# Minibinder variants against a winged helix DNA-binding protein

The target is a winged helix DNA-binding protein from Actinomycetes.

Target sequence: MADRPTIGVLLFIAYRAIENEAFAALAAAGHTDITRAQGKLLQRVAEDGSRITELAESAQVTKQTAGYLVDQLVRAGYLERAPDPTDARARLVRLTDKAERLRPVADRAVAEVEARWAAHLGERRMAQLQDILVRLREITDPYLGADDY

Starting binder sequence: MEFTPEFIIELAKKAVENGDFYPLDFFHDEIKAGADDDVLDELEQLAKDSGSQLLQVFVNILRQ

Here is the predicted structure of the unmutated complex.
């Protein structure tokens, strides 16, 4: 009997291919001072800012880890701290212009990966894959029904 | 935060115990920078002993 990978292994490999291309694109565009962990945290920062506790929860890391990454990102110029307008005792972190310039680079890289997958699989099979993943999201995504991704 | 060999091995053991590989994926770059050949050998042995296909894939990626 052939020893085939489980569906979880296959999904992990596919997911990693997308991330590899996105980070390679960031590096090619000159953003060589950002790690994957830092990039994943940046993706979770809300448009109007986030508290560190909110970031930790959405990124699925400890508050200590989120704080550590925020400190690194502030020093690198990707995040800035600001007062929370709803609670004067609290602070928000917000994306800087430097961080906002990462998004279109990463988005284009993902689109290019999807185009290559469609060329490899065929347009019909690529559409089917996407439909299947959307259907699976109904039972795998605890945030289904929010506008978050 | 320091990604010492001991910390990396602990993260991998917890991933296998909990069935949750998200922390390893999240800190991929830090683990790759901190994992020498001895650490990678230990992670691979853990994958074999546990039967974890995901850990084996992760080790293979780190060795690239």

Every structure and binding outcome here is a computed prediction, untested by experiment.

## Trial 1: p.Ile61Met

The first replacement puts methionine in place of Ile61, which sits on the binder's fourth helix and rests against target Arg16. Predicted affinity increases, and this variant becomes the incumbent, the design on which the next trial builds. Met61 keeps the Arg16 contact and also reaches target Phe12, probably because its unbranched chain can bend toward the ring.

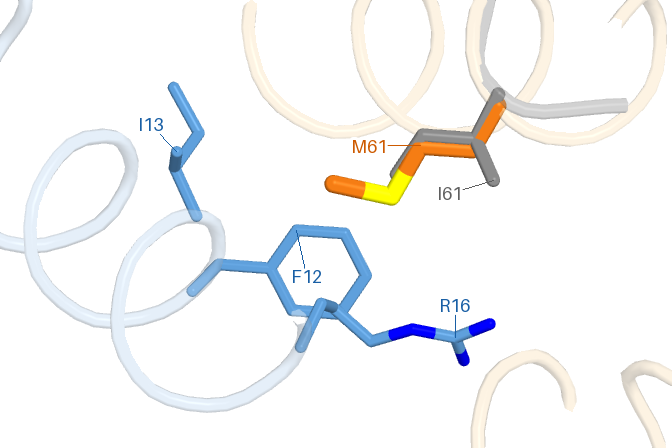
Binder p.Ile61Met, with the old side chain in gray, the new one in orange, and target Phe12, Ile13 and Arg16 in blue. In every panel, a dashed line is a polar contact in that particular model; the text counts only contacts that most of the models share.

## Trial 2: p.Glu30Asn

Glu30, on the binder's second helix, hydrogen-bonds to target Thr35. Changing it to asparagine is expected to reduce affinity, so the incumbent stays. The variant cannot be placed reliably on the target, leaving its contacts unknown. Shorter reach and loss of the negative charge could each contribute.

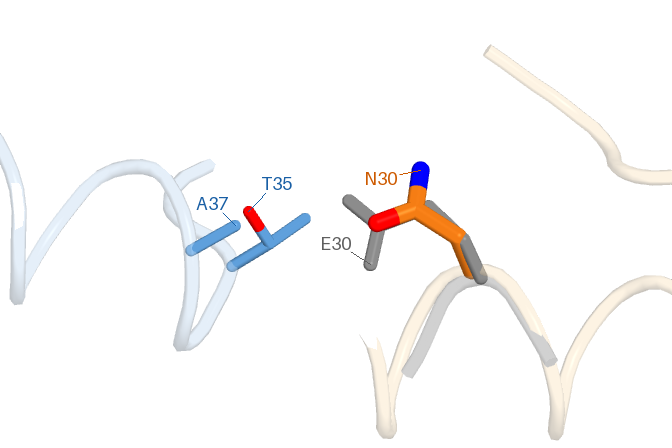
Binder p.Glu30Asn with target Thr35 and Ala37.

## Trial 3: p.Phe27Leu and p.Leu54Val

This trial shrinks two hydrophobic binder residues. Phe27, on the second helix against target Ala37 and Thr65, becomes leucine, while Leu54, on the fourth against target Val9 and Phe12, becomes valine. Predicted affinity decreases sharply, and neither is kept. No dependable binding arrangement emerges. Smaller side chains may leave gaps, but their separate effects are unknown.

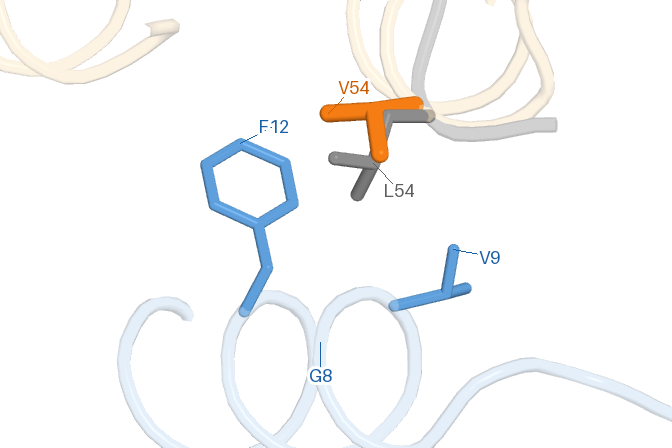
Binder p.Leu54Val with target Gly8, Val9 and Phe12.

## Trial 4: p.Phe58Ile

On the binder's fourth helix, Phe58 only grazes target Phe12. Isoleucine here is expected to enhance affinity, and it joins the incumbent. Ile58 settles against Phe12, suggesting that a compact, branched side chain fits better than a ring. The gain comes even though binder Glu30 loses its hydrogen bond to target Thr35 and binder Leu54 loses touch with target Val9.

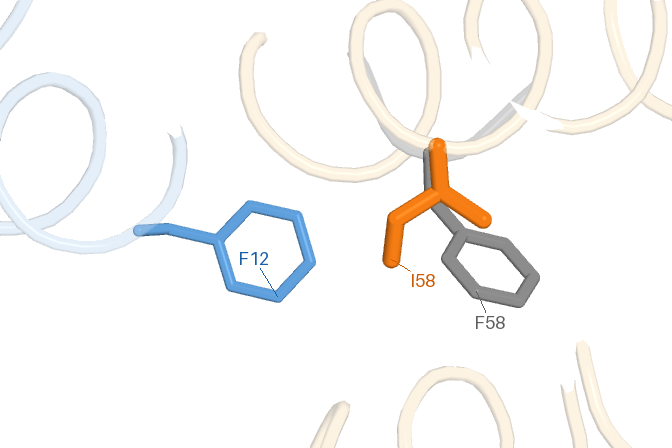
Binder p.Phe58Ile with target Phe12.

## Trial 5: p.Phe27Asp

Aspartate replaces binder Phe27, whose ring lies against target Ala37 and Thr65. The result is a large decrease in predicted affinity, and the incumbent stands. Asp27 makes no consistent contact with the target. A short, charged group that favors water is probably a poor substitute for a ring covering these small side chains.

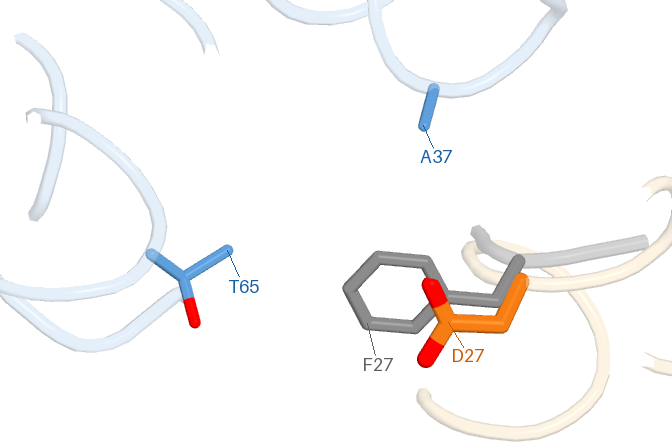
Binder p.Phe27Asp with target Ala37 and Thr65.

## Trial 6: p.Asp29Thr

Asp29, on the binder's second helix, touches target Thr35 and Arg36, with a hydrogen bond to the arginine's backbone and a salt bridge to its side chain. With threonine in its place, predicted affinity decreases, so aspartate stays. Thr29 preserves the Thr35 contact and the backbone bond but gives up the salt bridge and packing with Arg36, the likely source of the loss.

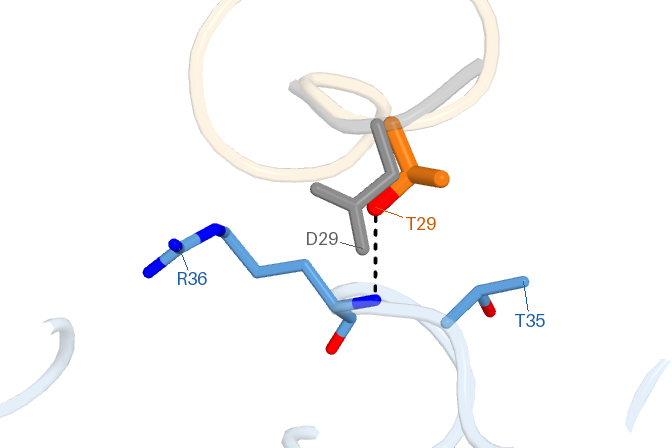
Binder p.Asp29Thr with target Thr35 and Arg36.

## Trial 7: p.Phe26Glu

Phe26 projects from the binder's second helix among target Ala37, Lys40, Val61 and Leu69. Exchanging it for glutamate is expected to reduce affinity greatly, and the replacement is dropped. The modelled complex is too uncertain to read contacts from. Burying a carboxylate in this mostly nonpolar pocket plausibly costs more than nearby Lys40 could repay.

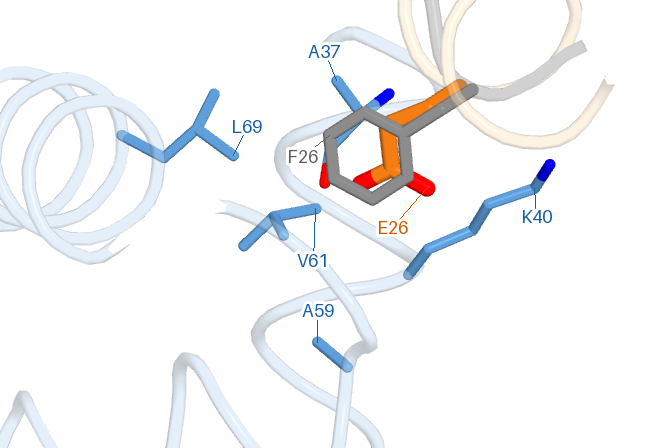
Binder p.Phe26Glu with target Ala37, Lys40, Ala59, Val61 and Leu69.

## Trial 8: p.Glu30Lys

Lysine reverses the charge of binder Glu30, which now just brushes target Thr35 and Ala37. Predicted affinity decreases steeply, leaving the incumbent in place. The variant has no trustworthy bound position, and glutamate's faint contacts do not explain so large an effect. Repulsion from positive target residues such as Arg36 is one possibility.

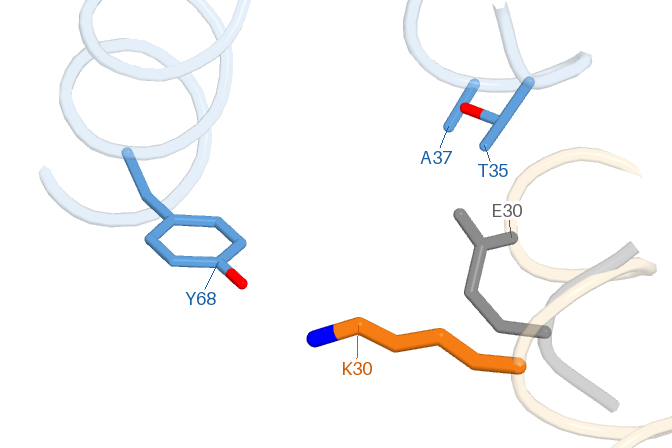
Binder p.Glu30Lys with target Thr35, Ala37 and Tyr68.

## Trial 9: p.His28Glu and p.Leu54Met

His28, on the binder's second helix, leans on target Arg16 and Arg36 and hydrogen-bonds to Arg16. It becomes glutamate, while binder Leu54, touching target Phe12, becomes methionine. Predicted affinity increases, and both replacements enter the incumbent.

Glu28 forms a salt bridge with target Arg16, and Met54 spans target Val9 and Phe12. Better charge pairing and wider hydrophobic coverage are both plausible causes, and this trial cannot separate them.

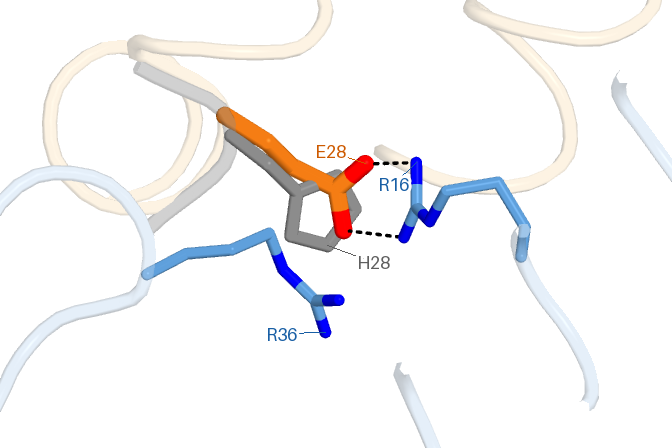
Binder p.His28Glu with target Arg16 and Arg36.

## Trial 10: p.Glu30Asp

Binder Glu30, in glancing contact with target Thr35 and Ala37, is shortened to aspartate. This is expected to reduce affinity, so glutamate remains. Asp30 skims only Ala37. Elsewhere, binder Asp29 loses contact with target Thr35, and binder Gln53 loses a hydrogen bond to the backbone of target Arg4. Charge alone seems insufficient here, and length may affect how the binder sits.

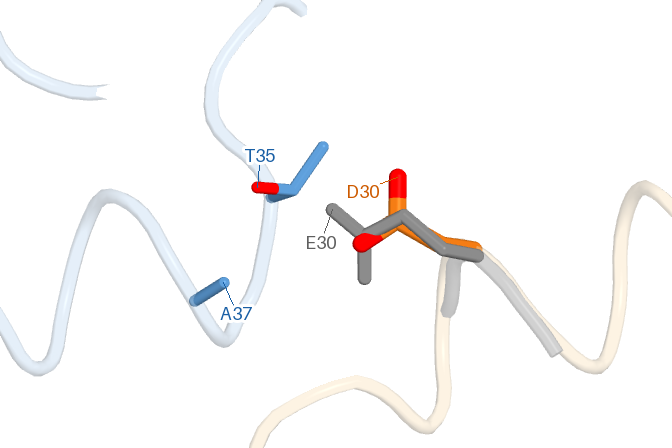
Binder p.Glu30Asp with target Thr35 and Ala37.

## Trial 11: p.Tyr22Trp and p.Asp25Asn

On the binder's second helix, Tyr22 becomes tryptophan and Asp25 becomes asparagine. Tyr22 touches target Ala59 and Gln60 and hydrogen-bonds to the Ala59 backbone. Asp25 meets target Phe12 and forms salt bridges with Arg16 and Lys40, close to the target's like-charged Glu19. Predicted affinity decreases, and the pair is set aside.

Trp22 retains the hydrogen bond and the Gln60 contact. Asn25 still meets Phe12 and makes a backbone-mediated hydrogen bond with Lys40, but the salt bridges vanish. Their loss is a likely cause, although tryptophan may contribute.

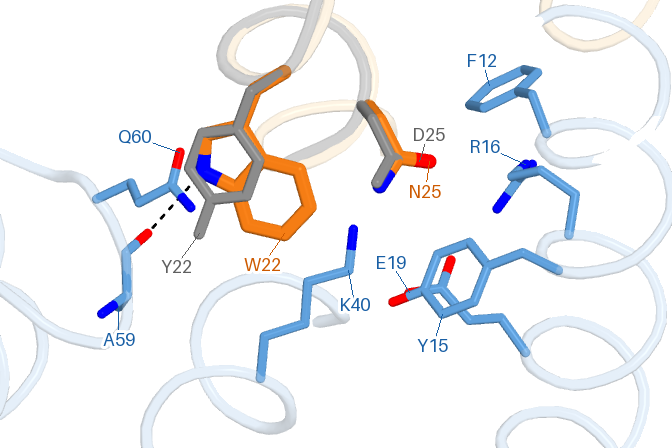
Binder p.Tyr22Trp and p.Asp25Asn with target residues including Phe12, Arg16, Lys40, Ala59 and Gln60.

## Trial 12: p.Met61Trp

Tryptophan takes the place of binder Met61, which lies against target Phe12 and Arg16. A large decrease in predicted affinity follows, so methionine is retained. Trp61 keeps those contacts and adds target Ile13, while binder Glu28 gains contact with target Arg36 and binder Gln53 loses its bond to the target's Arg4 backbone. The contacts do not readily explain the size of the drop, though the rigid ring may shift the helix.

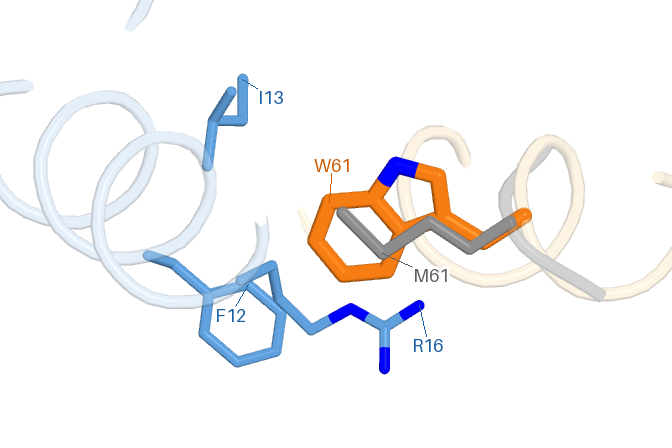
Binder p.Met61Trp with target Phe12, Ile13 and Arg16.

## Trial 13: p.Phe26Tyr and p.Glu30Asp

Binder Phe26, nestled among target Ala37, Lys40, Val61 and Leu69, becomes tyrosine, and binder Glu30, grazing target Thr35 and Ala37, becomes aspartate. Together they are expected to reduce affinity substantially, and neither goes forward.

Tyr26 keeps the ring's contacts and hydrogen-bonds to the backbone of target Ala37 and Leu41. Asp30 skims Ala37, and binder Asp29 again loses target Thr35. Because p.Glu30Asp alone costs less, tyrosine probably adds a penalty, perhaps for burying its hydroxyl.

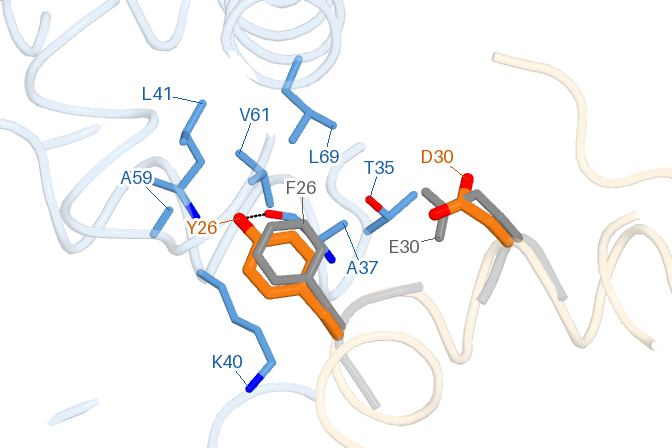
Binder p.Phe26Tyr and p.Glu30Asp with target residues including Thr35, Ala37, Lys40, Leu41, Val61 and Leu69.

## Trial 14: p.Asp25Arg

Arginine replaces binder Asp25, which touches target Phe12 and pairs with target Arg16 and Lys40 near Glu19. Predicted affinity decreases, and the incumbent holds. Arg25 keeps only the Phe12 contact. Binder Glu28 and Met61 gain packing with target Arg16 and Ile13, respectively, and binder Glu30 hydrogen-bonds to target Thr35. These additions apparently cannot make up for the missing salt bridges.

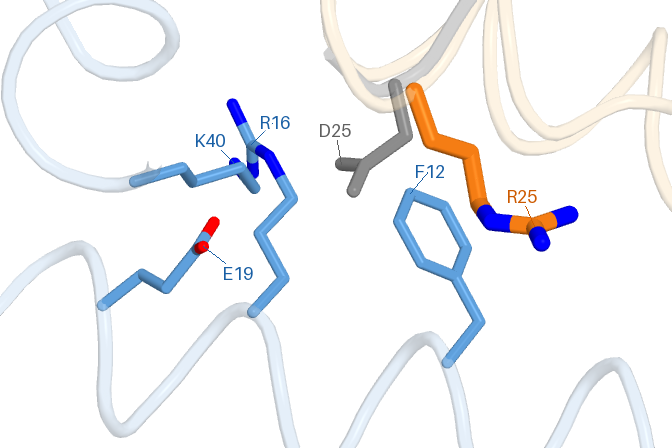
Binder p.Asp25Arg with target Phe12, Arg16, Glu19 and Lys40.

## Trial 15: p.Asp25Tyr

The same binder aspartate, salt-bridged to target Arg16 and Lys40, now becomes tyrosine. Predicted affinity decreases markedly, so Asp25 stays. Tyr25 lies against target Phe12 and Lys40 but offers no charge to pair with, and binder Glu28 ends up near the negative charge of target Glu19. Both electrostatic changes probably hurt.

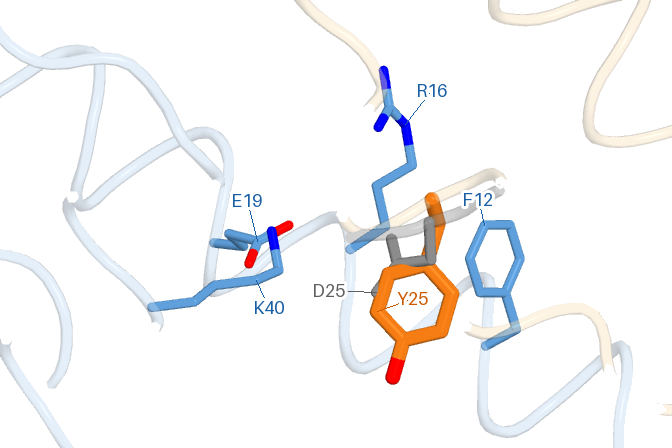
Binder p.Asp25Tyr with target Phe12, Arg16, Glu19 and Lys40.

## Trial 16: p.Asp25Tyr and p.Phe26Val

Tyrosine again replaces binder Asp25, the partner of target Arg16 and Lys40, while valine replaces binder Phe26 among target Ala37, Lys40, Val61 and Leu69. The combination is expected to reduce affinity greatly and is discarded.

Tyr25 touches target Phe12, Tyr15, Glu19 and Lys40, hydrogen-bonding to Glu19. Val26 reaches only Ala37, and binder Asp29 loses target Thr35. The tyrosine's contacts seem unable to offset lost charge pairing and an underfilled pocket.

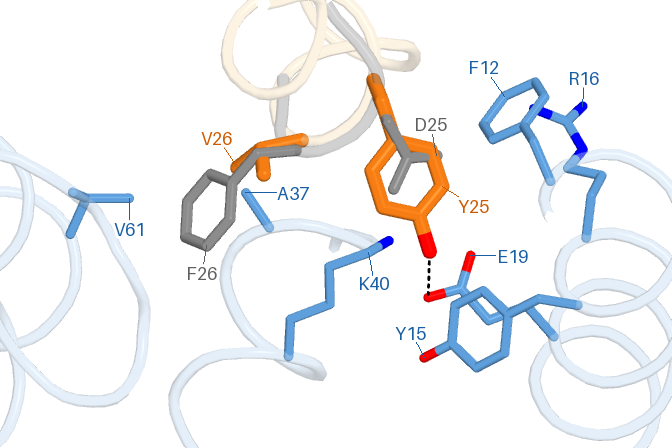
Binder p.Asp25Tyr and p.Phe26Val with target Phe12, Tyr15, Arg16, Glu19, Ala37, Lys40 and Val61.

## Trial 17: p.Phe27Trp

Binder Phe27, resting on target Ala37 and Thr65, is enlarged to tryptophan. Predicted affinity increases, making this variant the incumbent. Trp27 holds the existing contacts and extends to target Leu69. The broader ring likely covers more nonpolar surface, consistent with the poor showing of aspartate here.

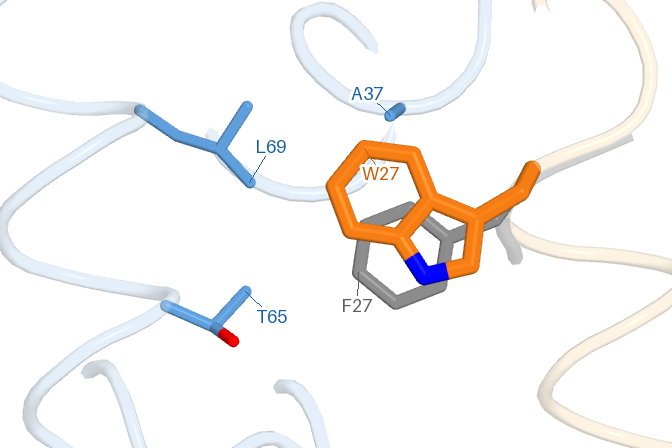
Binder p.Phe27Trp with target Ala37, Thr65 and Leu69.

## Trial 18: p.Phe26Ile and p.Asp29His

Isoleucine replaces binder Phe26 in the pocket of target Ala37, Lys40, Val61 and Leu69, and histidine replaces binder Asp29, the salt-bridge partner of target Arg36. Predicted affinity decreases, so the incumbent is unchanged.

Ile26 touches Ala37 and Lys40, with a backbone-to-backbone hydrogen bond to Ala37, but misses Val61 and Leu69. His29 contacts target Thr35 and Arg36, keeping the bond to the Arg36 backbone without the salt bridge. Either replacement could account for the decline.

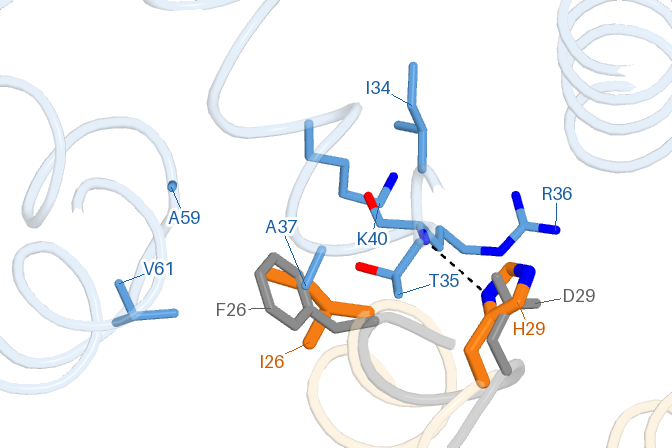
Binder p.Phe26Ile and p.Asp29His with target residues including Thr35, Arg36, Ala37, Lys40 and Val61.

## Trial 19: p.Ile58Leu

Binder Ile58, in contact with target Phe12, changes to its isomer leucine. Predicted affinity is essentially unchanged, and the incumbent keeps isoleucine. Leu58 also meets Phe12, suggesting that the exact branching matters little here.

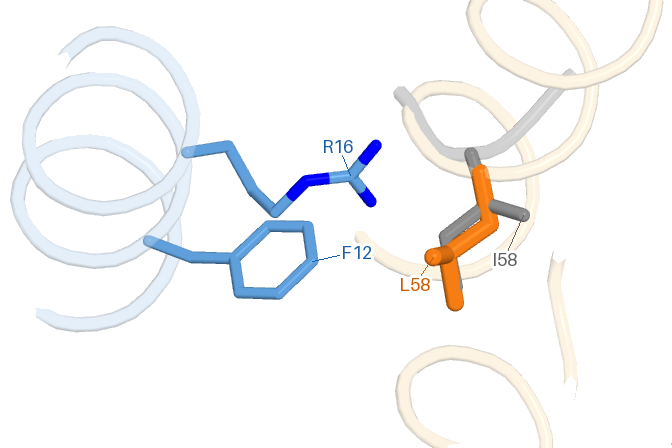
Binder p.Ile58Leu with target Phe12 and Arg16.

## The final design

The best design in the series is the incumbent from trial 17, carrying p.Phe27Trp, p.His28Glu, p.Leu54Met, p.Phe58Ile and p.Ile61Met. Its predicted affinity is far higher than that of the starting binder, and its interface is modelled with confidence.

Final binder sequence: MEFTPEFIIELAKKAVENGDFYPLDFWEDEIKAGADDDVLDELEQLAKDSGSQMLQVIVNMLRQ

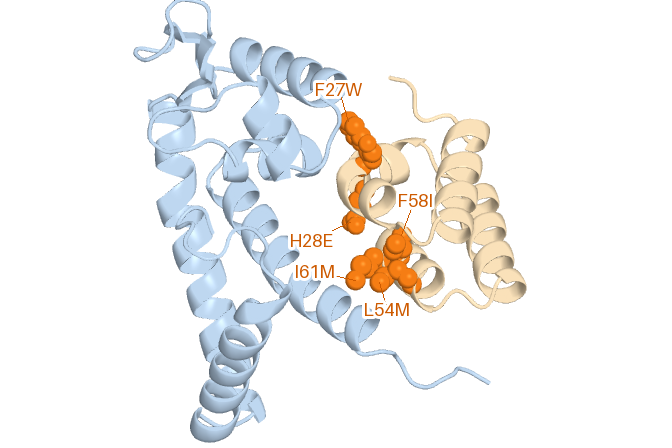
The whole final complex, with the target in pale blue, the binder in pale orange and the side chains that differ from the start as orange spheres.

## What this target wants from a binder

On the binder's second helix, the predictions favor aromatic rings flanked by acids. Phe26 fills the pocket of target Ala37, Lys40, Val61 and Leu69, while Trp27 covers target Ala37, Thr65 and Leu69. Around them, binder Asp25 pairs with target Arg16 and Lys40, Glu28 with target Arg16 and Arg36, and Asp29 with target Arg36. Binder Glu30 is preferred over asparagine, lysine and aspartate despite making little direct contact.

On the fourth helix, they favor medium-sized hydrophobic side chains. Binder Met54, Val57, Ile58 and Met61 gather around target Phe12, and leucine serves about equally well at position 58. Binder Tyr22 and Gln53 add hydrogen bonds to the target backbone at Ala59 and Thr6, respectively, although no trial isolates their value.

The predictions argue against removing or reversing the binder's negative charge at positions 25, 29 and 30, putting acids at 26 or 27, and placing large rings at 58 or 61. Smaller hydrophobic residues at 26, 27 and 54, and tyrosine at 26, also look unfavorable, though that evidence comes from paired replacements. Extra contacts alone do not ensure higher predicted affinity, since size and charge must also suit the site.